# Tuning a helical minibinder against MraZ

The target is the transcriptional regulator MraZ from Alphaproteobacteria, possibly a single domain of it. Its binding site combines a short helical stretch with several loops, which carry a cluster of basic side chains.

Target sequence: MSSAVFMGNGASALDGKGRFALPISFRSVLNAHSDEPGSMLVRAEPRRKCITLFGSKQVDFFQAKADETAQIALTRGDDFDPDQAAVDFWSTIKSVTIDSGGRFTLPPAFRRLYGITDGVFIVGGGRFAQIWDPERYLAESPTNPLAVEECEMFLEELRSKREGRA

Starting binder, 84 residues: MTVEDYFEIAEAFFDYYEAEFEKGATEELLEEFQEESSELVREVDEFLEENLTEEEYDEYEAEFLAYMNGRYNATIRLYQRLRQ

Predicted starting complex, target first:
Amino acid sequence: MSSAVFMGNGASALDGKGRFALPISFRSVLNAHSDEPGSMLVRAEPRRKCITLFGSKQVDFFQAKADETAQIALTRGDDFDPDQAAVDFWSTIKSVTIDSGGRFTLPPAFRRLYGITDGVFIVGGGRFAQIWDPERYLAESPTNPLAVEECEMFLEELRSKREGRA
Amino acid sequence: MTVEDYFEIAEAFFDYYEAEFEKGATEELLEEFQEESSELVREVDEFLEENLTEEEYDEYEAEFLAYMNGRYNATIRLYQRLRQ
């Protein structure tokens, strides 16, 4: 039974063809978490400031969490619409192809929603990972000192590339 | 080197790793395969960018990536079957 998890962090600058690269270790985790190789799922969860990425085998876990949240809302007497909850879950997920170099293109709507331009910072979360614009990541005042340091180092590299192009 | 040479190199690359996985499908070999596949893709991209027009580059990149992706994914499926 696989115990592969997304751990650690990675970063990727946009290449000349509009692609980002996954950390090598995250590719192995996706292979273990996916029914078929060559793709991953990305989710644009409402109110979240980052993209969630995960393999297809993890869909049941995330759906169960959504059902638990719905049960809590019902317990509090909140209005709950199960059809709308299903729409909010499934319509926010897209499949993204990962090529043999570990590279992927984010859907344009995802880049626009999350402010992603020329770089991503990718944070492991166990069953999933998060894809962040590096400046937005730091603006959320994260408490993980290793990830903050790595993100700041990456952002310095991005800024240097931007200035060299100018 | 030519574009056809890179197709031959890619074919040999995947044939080699498929054979090695049949001998013993370890996580270490998978990591090596993933690293080497990424290096091959980067080498091909660089060759195409330096030697072809933008239109030729786009056409051959699409052909190479389709081949590479198909073989890469098949190799991952083989690995997964052998690990069961």

All structures and effects on binding are computed, and none has been tested experimentally.

The binder docks through helices 2 and 3. Its D45, D58 and E61 face the target's basic cluster of K17, R19 and R103, the middle of both helices cradles target S100 and G101, and the end of helix 3 meets target N31, E36 and P37. Each candidate is built on, and compared with, the best design so far, called the parent.

## 1. E61Y

Binder E61, on helix 3, forms salt bridges with target K17 and R19. Introducing E61Y lowers the predicted affinity. The tyrosine only grazes target R103, the binder shifts, and its D45 loses a bridge to target R19. A neutral ring is probably a poor substitute for a carboxylate amid so much positive charge.

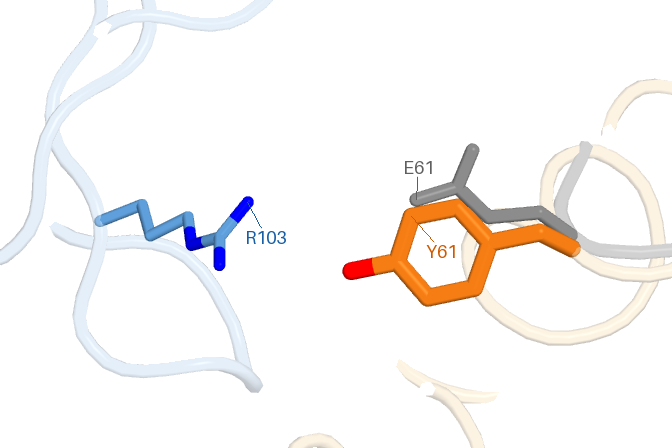
E61Y near target R103, with the old binder laid onto the new pose, the old side chain gray, the new one orange and target residues blue. Throughout, dashed lines are the polar contacts of just the one model drawn; the text follows the consensus of the predictions, so the two can differ.

## 2. L52F

Binder L52 lies in the loop between helices 2 and 3, without lasting target contact. L52F is predicted to favor complex formation strongly, and this candidate becomes the parent. The phenylalanine also stays off the target, though binder E61 gains a salt bridge to target R103. The larger side chain may steady the helix pair, but the contacts alone do not establish that.

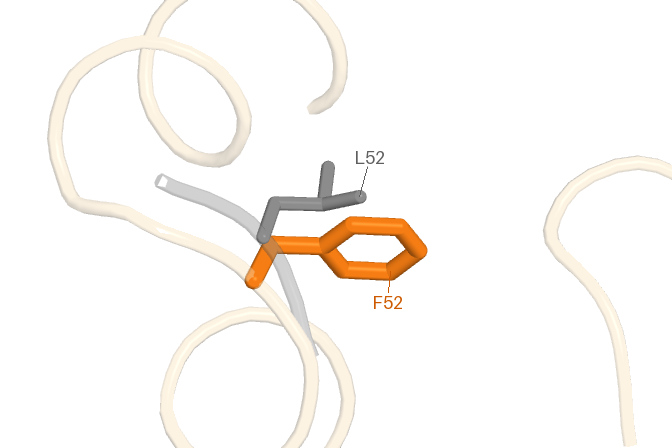
L52F, with no target residue close enough to draw.

## 3. Q34S and R77N

Binder Q34, on helix 2, lies against target R27 and hydrogen-bonds to S28 and N31, while binder R77 pairs with target E36 and rests on P37. Together, Q34S and R77N badly hurt modelled binding. The serine hardly reaches its partners, and the asparagine keeps P37 but loses the salt bridge. Either shortening could be responsible.

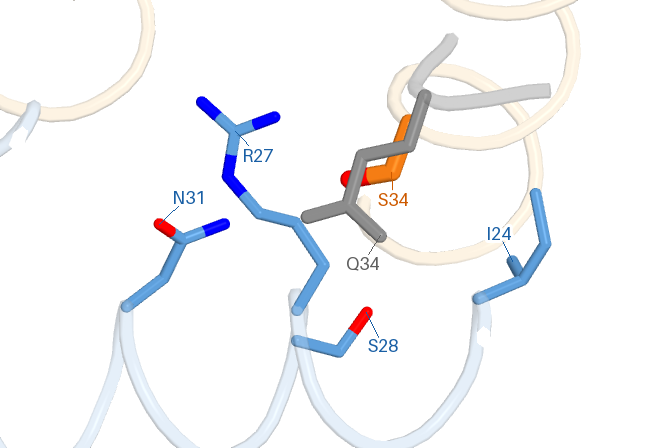
Q34S with target I24, R27, S28 and N31.

## 4. M68R and G70K

On helix 3, binder M68 touches target S100, while G70 has no stable target partner. Under M68R and G70K, computed affinity drops sharply. No reliable bound arrangement emerges, so there are no new contacts to read. Two added positive charges may be unwelcome against a partly basic site, though their effects cannot be separated.

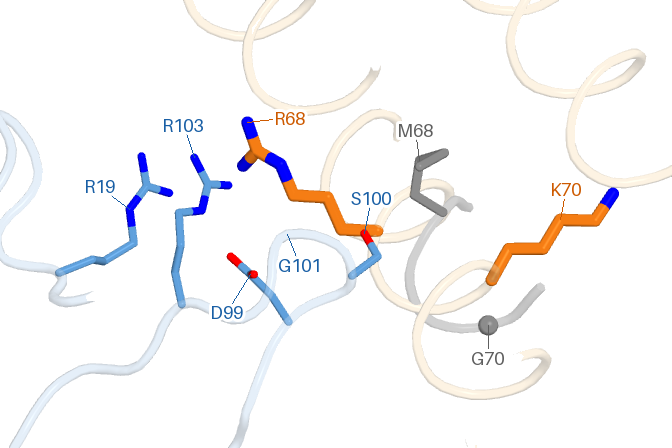
M68R and G70K laid onto the parent's pose, with target R19, D99, S100, G101 and R103.

## 5. V41T

Binder V41, on helix 2, sits against target S100 and G101. With V41T, the modelled complex is about as tight as before, and the parent stays. Threonine keeps the G101 contact and hydrogen-bonds to S100, but binder N69 loses a hydrogen bond to that serine and binder E61 loses target R103. The gains and losses may cancel.

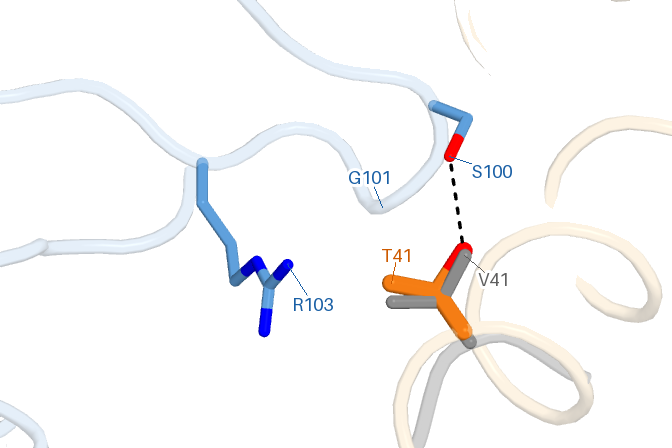
V41T with target S100, G101 and R103.

## 6. Y57L

Binder Y57, early in helix 3, leans on target K17. Introducing Y57L greatly lowers the predicted affinity. Leucine makes no lasting contact, and binder E61 pairs with K17 at the expense of target R19 and R103. The ring plausibly positions the lysine and so organizes the surrounding salt bridges.

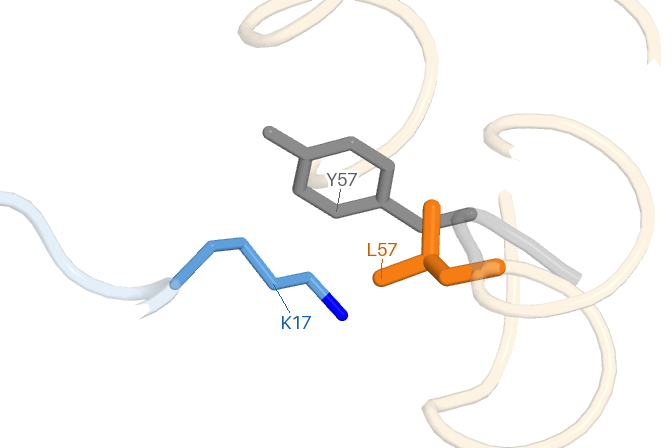
Y57L with target K17.

## 7. Q80N

Binder Q80, near the end of helix 3, hydrogen-bonds to the backbone of target N31. Q80N is expected to favor complex formation and is carried forward. The shorter amide bonds to the N31 side chain. Binder L30 and E31 now engage target S28, while binder Q34 loses its bonds to S28 and N31, and binder I76 leaves N31. The benefit may come from this whole end of the interface resettling.

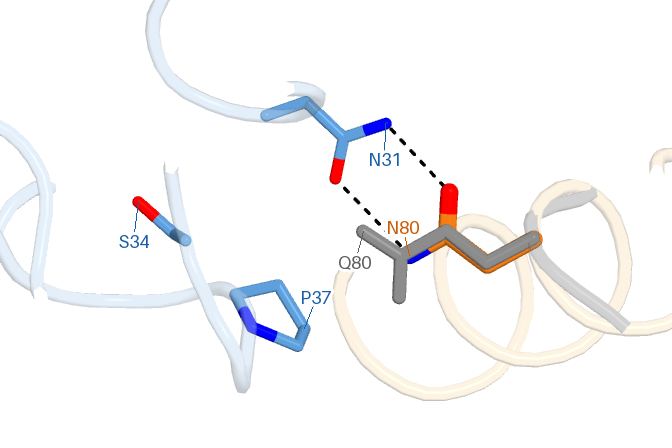
Q80N with target N31, S34 and P37.

## 8. Q34M and M68S

Binder Q34 now contacts only target R27, and binder M68 still touches target S100. The Q34M and M68S pair helps predicted binding, and both enter the parent. Methionine 34 lies across target R27 and S28, and serine 68 hydrogen-bonds to S100. A flexible nonpolar chain may suit a spot where the amide has lost its partners, and a hydroxyl may suit the polar loop, but neither substitution is tested alone.

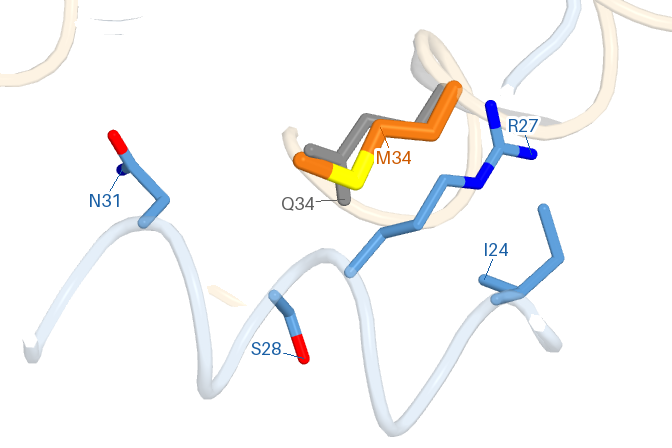
Q34M with target I24, R27, S28 and N31.

## 9. E31T and Y79D

Binder E31, on helix 2, touches target I24 and hydrogen-bonds to S28, while binder Y79 just brushes target N31. Under E31T and Y79D, predicted affinity falls steeply. Neither new residue holds on to the target, and binder L30 and N80 lose their partners too. This end of the interface seems to loosen, through either substitution or both.

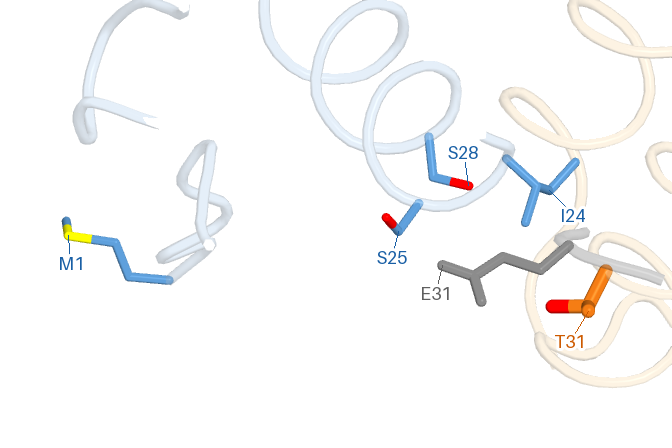
E31T with target M1, I24, S25 and S28.

## 10. E54N

Binder E54, at the start of helix 3, forms a salt bridge with target K17. When E54N is introduced, the computed complex is essentially no tighter or weaker, so the parent is retained. Asparagine only skims the lysine. This bridge is probably dispensable because binder Y57 and D58 also hold K17.

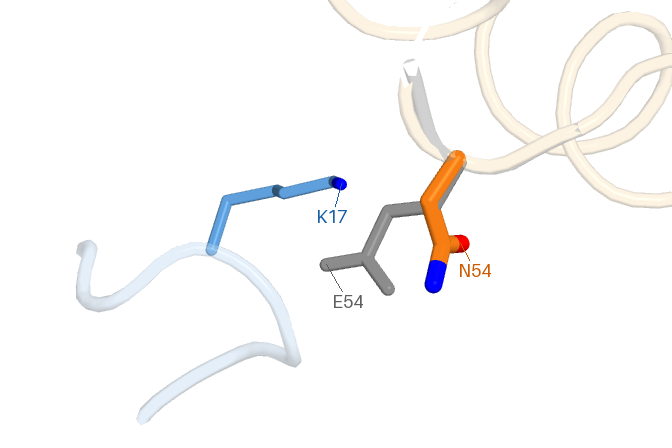
E54N with target K17.

## 11. V41M

The parent's V41 still rests on target S100 and G101. Introducing V41M keeps the predicted affinity about level, and valine stays. Methionine retains only G101, while binder L65 picks up target D99. The position appears to accommodate a longer chain without profiting from it.

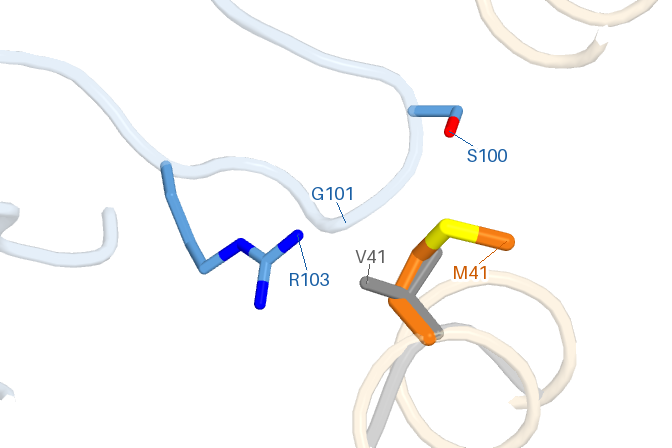
V41M with target S100, G101 and R103.

## 12. E61Q

Binder E61 now bridges target R19 and R103. E61Q is predicted to disfavor complex formation strongly. Glutamine makes only glancing contact with target K17 and R19, and the distant binder residues L30 and E31 let go of target S28. Since the shape is nearly preserved, this points to the charge as what matters, in line with E61Y.

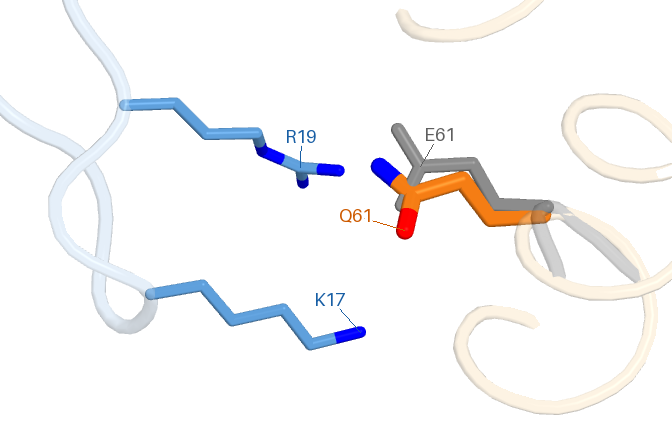
E61Q with target K17 and R19, the old binder laid onto the new pose.

## 13. I76R

Binder I76, on helix 3, rests against target P37. The I76R change severely hurts modelled binding. Arginine keeps P37 and adds a hydrogen bond to target N31, but binder L30 loses target S28, and binder E31 and E35 lose target I24. The long, charged chain may make room for itself by displacing helix 2.

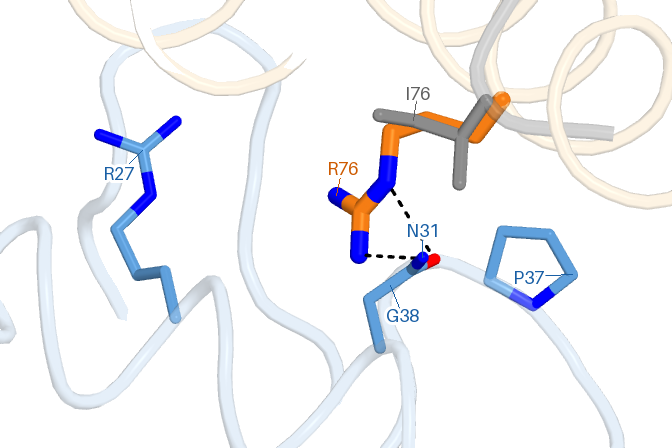
I76R with target R27, N31, P37 and G38.

## 14. E27Q

Binder E27, early in helix 2, touches target M1. Under E27Q, computed affinity hardly moves, and the parent is unchanged. Glutamine hydrogen-bonds to target S28, while binder L30 loses its contact there. This looks like an even trade at the rim.

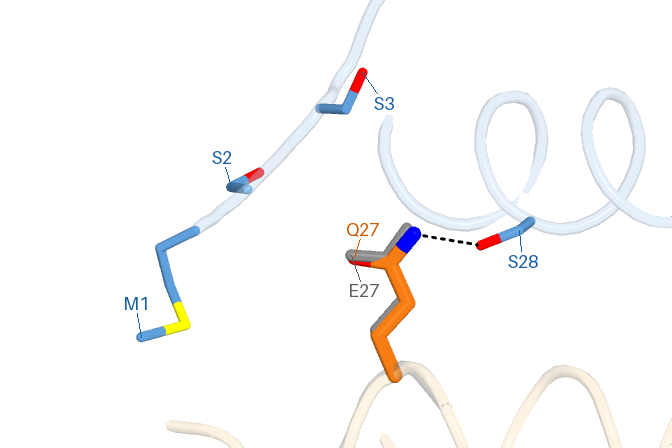
E27Q with target M1, S2, S3 and S28.

## 15. V41T

Binder V41, against target S100 and G101, again becomes threonine, now in a parent carrying Q80N, Q34M and M68S. The complex is predicted to be about as tight, and the substitution is not kept. Threonine touches G101 without the earlier hydrogen bond, and binder E61 again loses target R103. The hydroxyl apparently offers no net advantage in either setting.

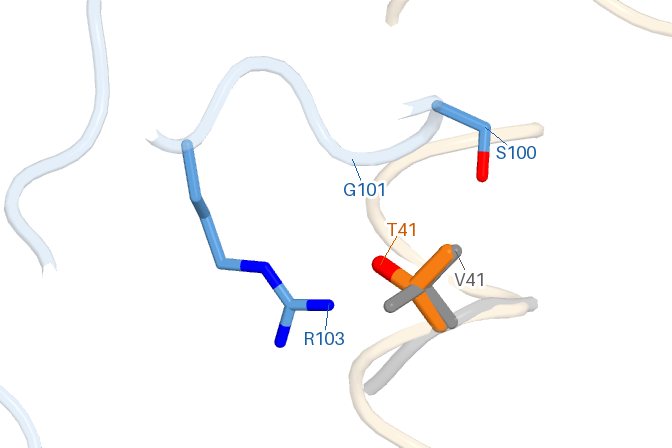
V41T with target S100, G101 and R103.

## What MraZ wants from a binder

The best design is candidate 8, which carries Q34M, L52F, M68S and Q80N. It is predicted to bind far better than the starting binder, with a confidently modelled interface.

Final sequence: MTVEDYFEIAEAFFDYYEAEFEKGATEELLEEFMEESSELVREVDEFLEENFTEEEYDEYEAEFLAYSNGRYNATIRLYNRLRQ

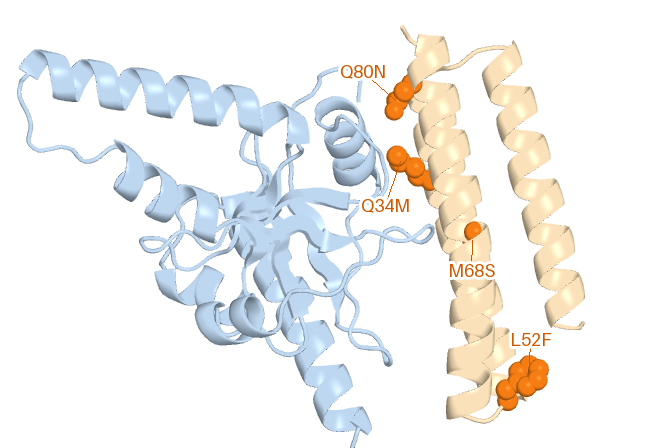
The final complex, with the target pale blue, the binder pale orange and the substituted side chains as orange spheres.

The predictions favor an acidic patch on the binder, formed by D45, D58 and E61, opposite target K17, R19 and R103. Both neutral replacements at binder position 61 fare worse, as does trading the aromatic Y57 for leucine, whereas the charges at 54 and 27 appear dispensable.

Around target S100 and G101, the favored design offers small hydrogen-bonding side chains at binder positions 37, 38, 68 and 69, while 41 accepts valine, threonine or methionine. Toward the target's helix and P37, it uses methionine at 34 (tested only alongside serine at 68), isoleucine at 76 and a short amide at 80. Away from the interface, phenylalanine is preferred to leucine at 52.

The predictions argue against arginine at 76 and against the pairs M68R with G70K, Q34S with R77N, and E31T with Y79D. They also suggest that a new hydrogen bond is worth little if it costs contacts elsewhere along the two helices.